Designing a Nanobody Against a Phage Tail Assembly Protein

How does a binder grip a surface where acidic side chains, which are costly to pull out of water, lie among greasy ones? That is the problem at this site on a phage tail assembly protein from Micrococcales. Every structure and outcome here comes from a predictive model, and nothing has been measured.

Target: MATRRTSEKPKYQVVDGKLHAQTPEGEIILPLRFKTKLIRAARDIKNGQGDELDQFFYIIDALGDFDTLAVIDELDFVEETTPLVMEFFKAFGEQQRATTGESRASSN

Starting nanobody: QVQLVESGGGSVQAGGSLRLSCAASGSTSRIKVMGWYRQAPGKQRELVAAISKSGRIKYADFVKGRFTISRDNAKNTVYLQMNSLKPEDTAVYYCKASVPLFRSPEVFQYYWGQGTQVTVSS

Here is the predicted structure of the unmutated complex.
């Protein structure tokens, strides 16, 4: 039986609760856990189309990681930035389910 | 590898102005951020200002509009125009450059200049 080779390394991977993204401009590591006040403030950014993009940058700006923002600024918007934003929110949601899956039942 | 050389430091009376320059040489094409930090005797090194390749700018709160960072990408040089200088601004000013890494425990490699002294007298 021939061994099937995976043709690509993971472009996105969650390692130790952080999203690792491989980009042409460098590796980006984004946290997936945030204080409630940051999430609440990001939710206030619901002004119309592109809410996730605006929310992403609000969160990244609030983290104060100027160097990481500088890498993101150099990415191709369609090929790199848009997928990164989508993977960030996907990984965030998956992190929440993995963390609290056992306590999801409501007795009230 | 990146080398950074600061210039433009010196002594000035309070209220005066100085313009610092930092020229980068070597493998400069991957620099994403350049900036200025300062360190007074007995204090930790602190951010003054940073500018990204895309033109984002960050200032420390104590700057309060007195300093302006700018860049000349063709010359790989950043400048810090310091106006309305105060004795509290007395410090060694260091240039810093940030270069992203790939597949490394460290996300960025940082490079520092040797520093240039700024002295502001009453």
């Amino acid at each position: 039986m021939a061994t099937r080779r995976t043709s690509e390394k993971p472009k996105y991977q969650v390692v130790d609760g952080k999203l690792h993204a491989q980009t042409p401009e460098g590796e980006i590591i984004l946290p997936l856990r945030f204080k409630t006040k940051l999430i609440r403030a990001a939710r206030d950014i619901k002004n119309g189309q592109g809410d996730e993009l605006d929310q992403f940058f609000y969160i990244i700006d609030a983290l104060g990681d100027f160097d990481t923002l500088a890498v993101i600024d150099e990415l191709d918007f369609v090929e790199e930035t848009t997928p990164l934003v989508m993977e960030f929110f996907k990984a965030f949601g998956e992190q929440q389910r993995a963390t609290t899956g056992e306590s999801r039942a409501s007795s009230n | 590898q990146v080398q950074l050389v600061e210039s433009g430091g010196g002594s000035v009376q309070a209220g005066g102005s100085l313009r610092l320059s930092c020229a980068a040489s070597g493998s400069t094409s991957r620099i994403k951020v350049m900036g200025w930090y300062r360190q007074a005797p007995g204090k930790q090194r602190e951010l003054v200002a940073a500018i990204s390749k895309s033109g984002r700018i960050k200032y420390a709160d104590f700057v309060k509009g007195r300093f302006t960072i700018s860049r000349d990408n063709a010359k790989n040089t950043v400048y810090l125009q310091m106006n309305s200088l105060k004795p509290e601004d007395t410090a060694v000013y260091y240039c810093k450059a940030s270069v992203p890494l790939f597949r490394s425990p460290e996300v960025f490699q940082y490079y520092w200049g040797q520093g240039t002294q700024v002295t502001v007298s009453s």

Numbering runs sequentially along each chain, not by an antibody scheme. Residues belong to the nanobody unless labelled as the target's. Each mutant is compared with the working design, the best so far, and its swaps are kept only if it ranks higher.

Q: What does p.Arg103Tyr do in the binding loop CDR3?

A: It is predicted to be tolerated. Arginine only grazes target Lys9, Gln22 and Glu27. Tyrosine rests against the first two, without evident benefit.

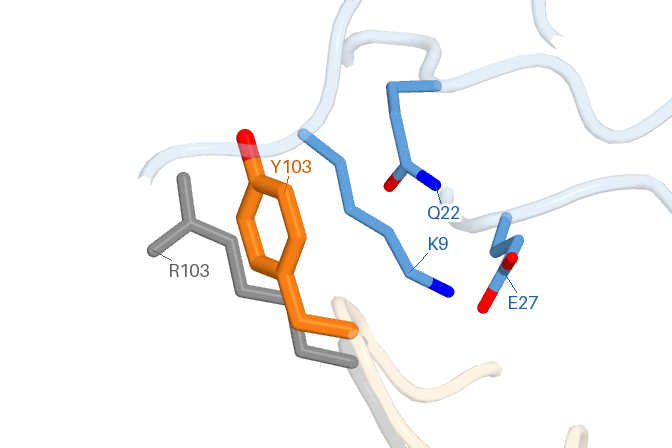
The p.Arg103Tyr swap, old side chain gray and new orange, with target Lys9, Gln22 and Glu27 in blue. These views use one predicted model apiece and draw its polar contacts as dashes; the discussion ignores those that don't recur across predictions.

Q: What about p.Pro100His with p.Phe108Ser, both in CDR3?

A: The mutant ranks far lower. Both original rings lie against target Val71, and Phe108 also meets target Asp67. With polar replacements, the nanobody cannot be placed reliably. Lost hydrophobic contact may be why, but either swap could be responsible.

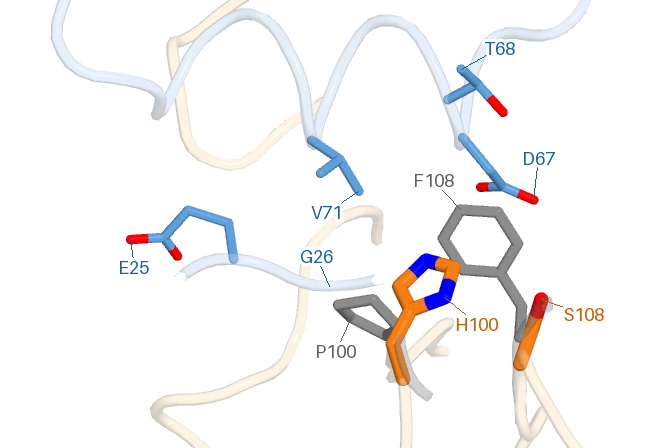
The p.Pro100His and p.Phe108Ser swaps, overlaid on the working design's pose, with target Asp67 and Val71.

Q: How does p.Tyr110Gly fare in CDR3?

A: It ranks lower. Glycine cannot replace tyrosine's hydrogen bond to target Asp67, and Ser98 loses its bond there too. The carboxylate is probably left short of partners.

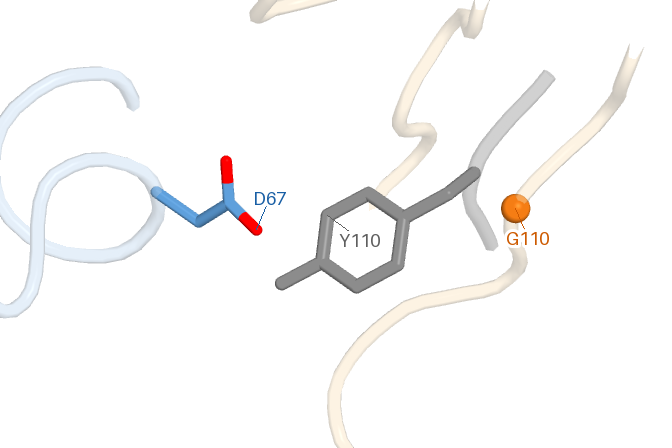
The p.Tyr110Gly swap with target Asp67.

Q: What follows from p.Pro100Phe with p.Phe102Met in CDR3?

A: The ranking hardly moves. Phe100 keeps target Val71 and adds target Glu25 through Ile28, while Met102 retains only Glu25 of the target's Pro24 to Gly26 stretch. Gains and losses may cancel.

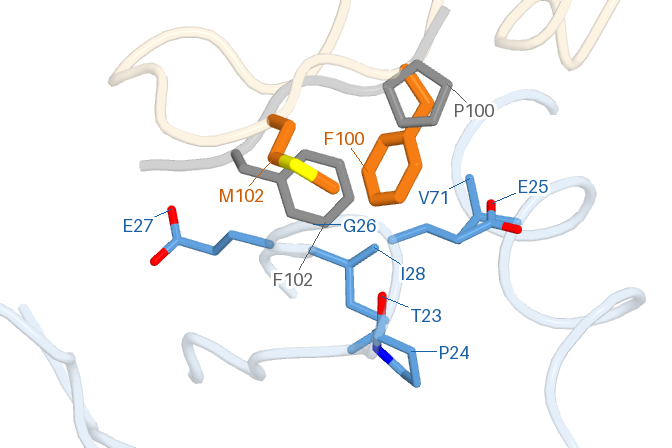
The p.Pro100Phe and p.Phe102Met swaps with target Thr23 through Ile28 and Val71.

Q: And p.Phe102Asn alone?

A: The swap is predicted to be tolerated. Asparagine gives up target Pro24 and Glu25, stays against target Gly26 and hydrogen-bonds to the backbone of target Glu27, which plausibly compensates for the ring.

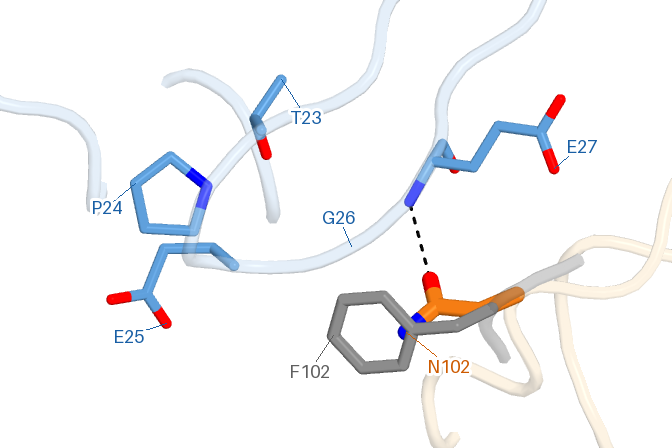
The p.Phe102Asn swap with target Thr23 through Glu27.

Q: What happens with p.Ile51Pro in CDR2 and p.Leu101Phe in CDR3?

A: The pair is predicted to be severely damaging, and no dependable pose emerges. Originally, Ile51 skims target Phe66 and Leu101 bonds backbone to backbone with target Glu27. Proline lacks an amide hydrogen and may distort the strand leading into CDR2, though its effect is not isolated.

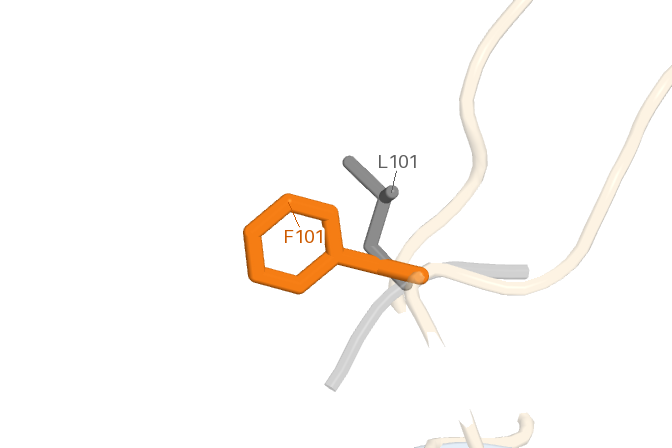
The p.Leu101Phe swap, overlaid on the working design's pose.

Q: What does p.Val33Ile do in CDR1?

A: It ranks far lower. Valine nestles against target Phe66 and Asp67, whereas the mutant finds no convincing placement. Isoleucine is just one carbon larger, which suggests there is little spare room.

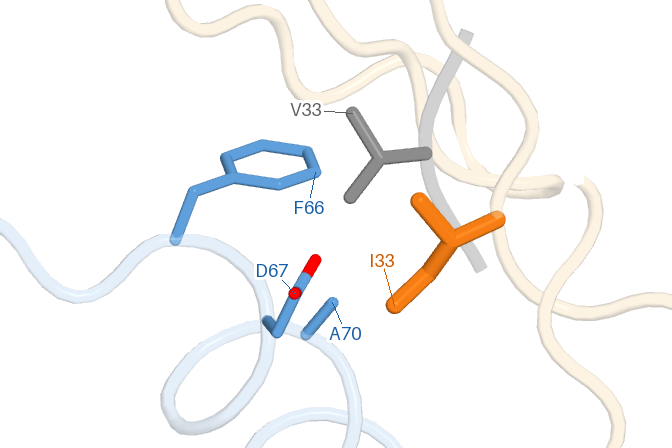
The p.Val33Ile swap with target Phe66, Asp67 and Ala70.

Q: How about p.Arg30Lys, also in CDR1?

A: Predicted binding is essentially unchanged. Neither side chain makes lasting contact with the target, and the positive charge is preserved.

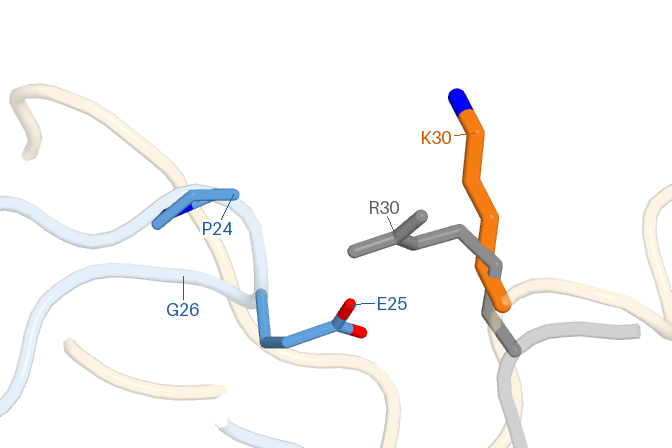
The p.Arg30Lys swap with target Pro24, Glu25 and Gly26.

Q: What comes of p.Phe108Tyr?

A: This mutant is predicted to bind more weakly. Tyrosine adds hydrogen bonds to target Thr68 and the backbone of target Asp67, but loses phenylalanine's contact with target Val71. The nonpolar contact seems to be worth more.

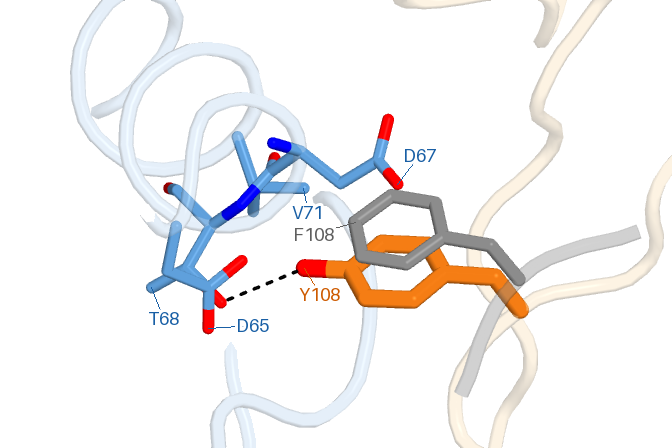
The p.Phe108Tyr swap with target Asp67, Thr68 and Val71.

Q: And p.Pro100Gly?

A: It is predicted to be damaging. Proline leans on target Val71, while glycine keeps no consistent contact. Since phenylalanine is accommodated here in a double mutant, the likely trouble is lost bulk or a looser loop.

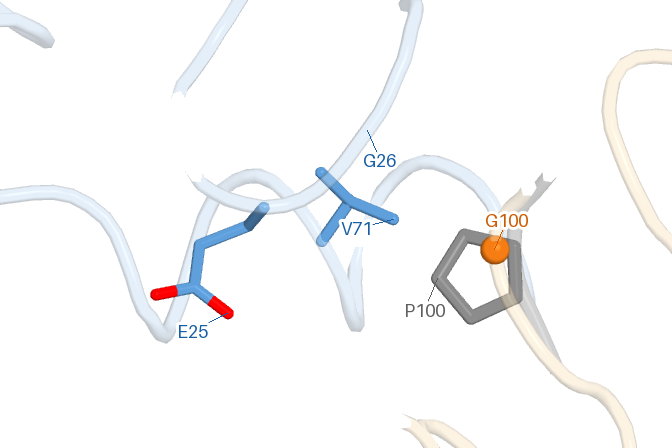
The p.Pro100Gly swap with target Glu25, Gly26 and Val71.

Q: How does p.Val107Pro fare in CDR3?

A: It is predicted to be advantageous and joins the working design. Proline sits against target Ile29 just as valine does, and Pro100 gains contact with target Glu25. By restricting the backbone, proline may hold the loop in a suitable shape.

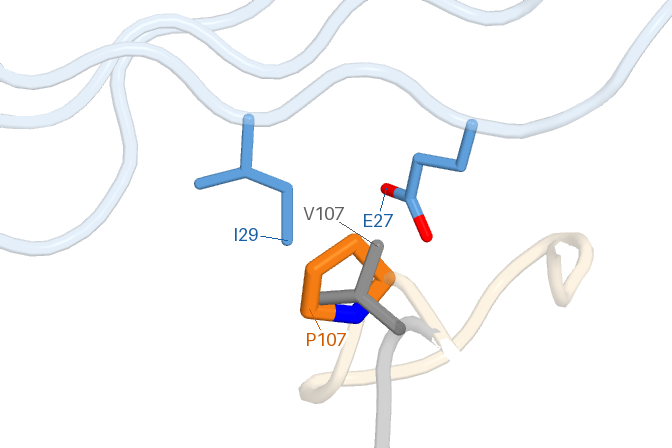
The p.Val107Pro swap with target Glu27 and Ile29.

Q: What does p.Tyr110Leu do?

A: It ranks lower. Leucine only brushes target Asp67, and a new salt bridge from Lys96 to that residue does not make up the difference. As with glycine, tyrosine's hydrogen bond appears to be missed.

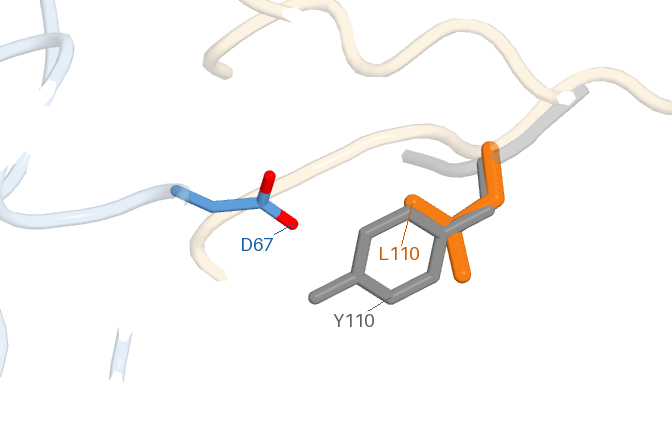
The p.Tyr110Leu swap with target Asp67.

Q: What about p.Phe108Lys?

A: Weaker binding is predicted. Lysine trades the ring's contacts with target Asp67, Thr68 and Val71 for a salt bridge to that aspartate, which loses its bond from Ser98. Again, a polar interaction seems a poor substitute for hydrophobic cover.

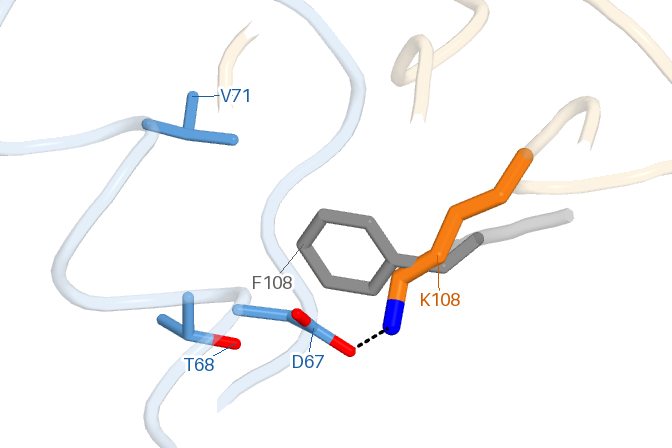
The p.Phe108Lys swap with target Asp67, Thr68 and Val71.

Q: What follows from p.Leu101Arg with p.Ser104Gly in CDR3?

A: The mutant ranks about level. Position 101 keeps its backbone bond to target Glu27, an interaction that needs no particular side chain. Position 104 loses its hydrogen bond to the same residue at little apparent cost.

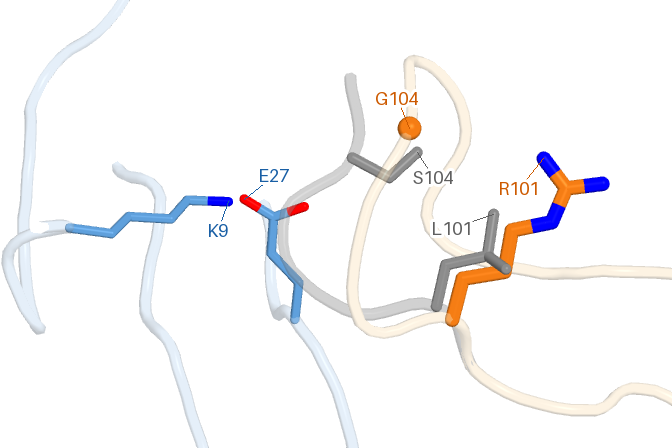
The p.Leu101Arg and p.Ser104Gly swaps with target Lys9 and Glu27.

Q: What happens with p.Lys32Glu in CDR1 and p.Ser98Gly in CDR3?

A: Together they are predicted to be highly damaging. Lys32's salt bridge to target Glu25 and Ser98's bond to target Asp67 vanish. The nanobody adopts a different pose, with Glu32 against target Met86 and near the like-charged target Glu52. Repulsion from the acidic site is plausible, but the blame cannot be divided.

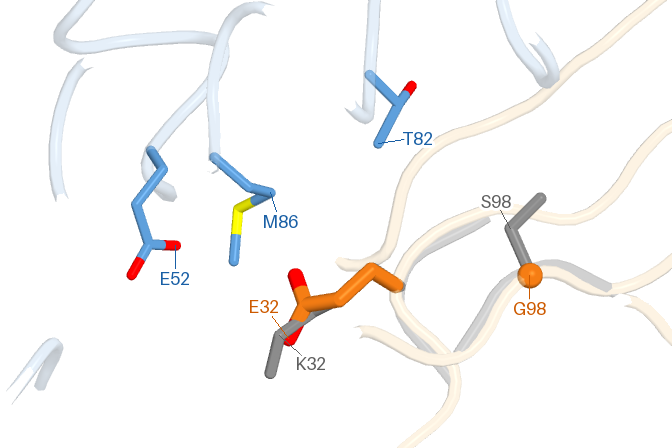
The p.Lys32Glu and p.Ser98Gly swaps, with the working design overlaid on the mutant's pose, beside target Glu52, Thr82 and Met86.

Q: How about p.Ile57Thr in CDR2?

A: It is predicted to be tolerated. Either residue merely grazes target Phe66, so little seems to be at stake.

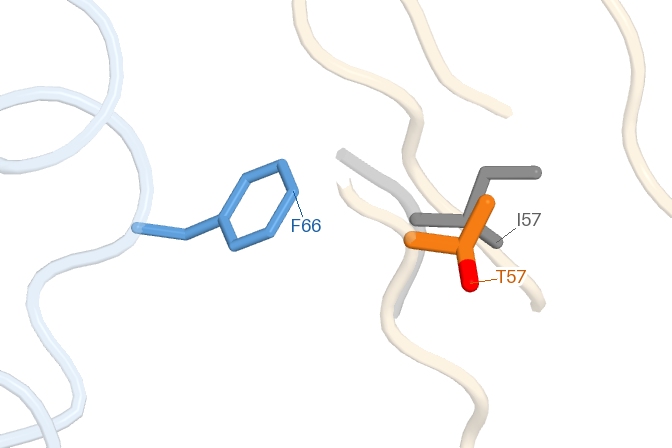
The p.Ile57Thr swap with target Phe66.

Q: What comes of p.Ile51Phe with p.Arg103Tyr?

A: The mutant is predicted to bind more tightly, and both swaps enter the working design. Position 51 still only skims target Phe66. Tyr103 keeps arginine's contact with target Lys9 and backbone bond to target Gln22, settles against that glutamine, and drops a bond to target Glu27. These contacts do not clearly explain the gain, and with p.Arg103Tyr neutral in the starting design, neither swap can take sole credit.

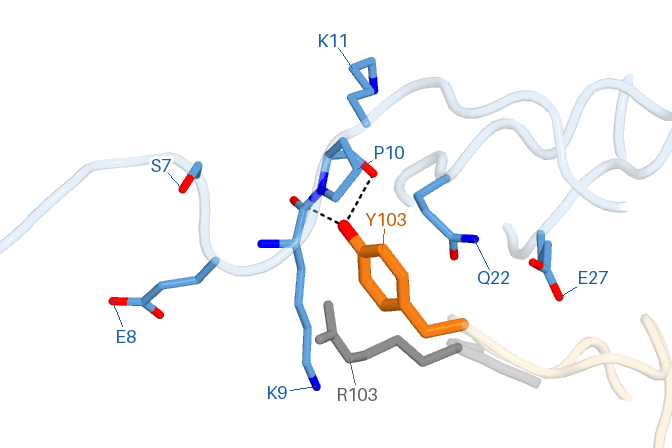
The p.Arg103Tyr swap with target Lys9, Gln22 and Glu27.

Q: What does p.Phe102Thr do?

A: It ranks lower. Threonine keeps only Gly26 of the ring's target partners, and Ser104 loses its bond to target Glu27. Perhaps threonine lacks the compensating contacts of asparagine or methionine, although those were tried in an earlier design.

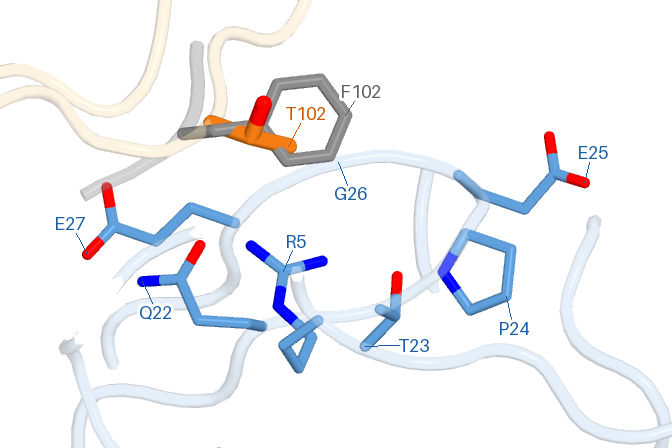
The p.Phe102Thr swap with target Gln22 through Glu27.

Q: How does p.Arg56Tyr in CDR2 fare with p.Leu101Val?

A: The pair is predicted to be damaging. Tyr56 still touches target Phe66 and Asp73, but loses the salt bridge to the latter and the contact with target Leu69. Val101 preserves the backbone bond to target Glu27, making position 56 the likelier, though unproven, cause.

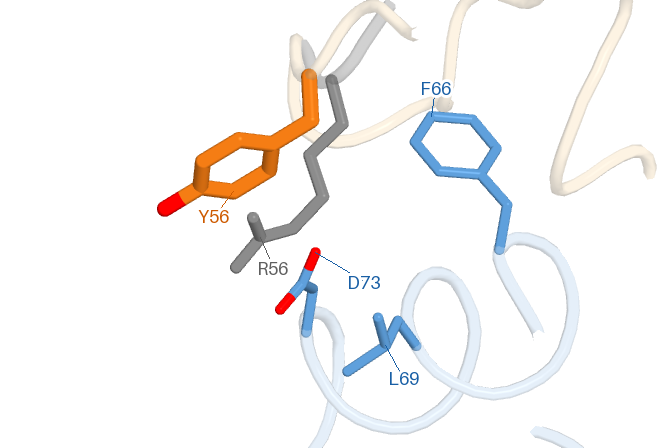
The p.Arg56Tyr swap with target Phe66, Leu69 and Asp73.

The best design overall carries p.Ile51Phe, p.Arg103Tyr and p.Val107Pro. It ranks far higher than the start, and its interface is predicted with confidence.

Final nanobody: QVQLVESGGGSVQAGGSLRLSCAASGSTSRIKVMGWYRQAPGKQRELVAAFSKSGRIKYADFVKGRFTISRDNAKNTVYLQMNSLKPEDTAVYYCKASVPLFYSPEPFQYYWGQGTQVTVSS

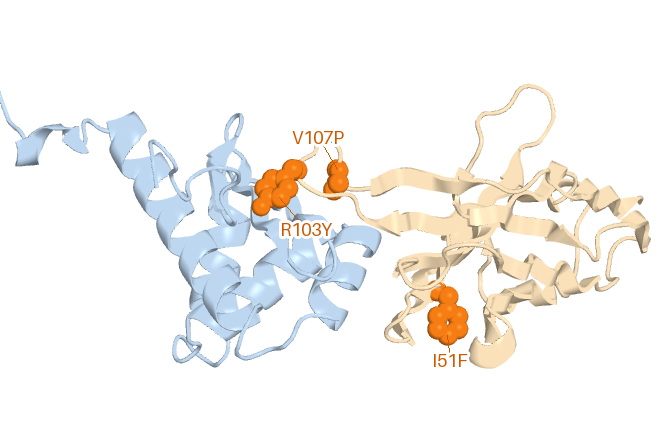
The final complex, with the target pale blue, the nanobody pale orange and the changed side chains as orange spheres.

The predictions favor a binder that gives the target's acids partners: Lys32 for target Glu25, Arg56 and Ser54 for target Asp73, and Ser98 and Tyr110 for target Asp67. Along the target's helix, they favor a compact Val33 beside target Phe66 and a nonpolar Phe108 over target Val71. In CDR3 they favor proline at 107, some bulk at 100 and a backbone bond from 101 to target Glu27, with Tyr103 helpful in company with Phe51. They argue against enlarging Val33, making 108 polar, or putting threonine at 102, and, less certainly, against an acid at 32 or proline at 51.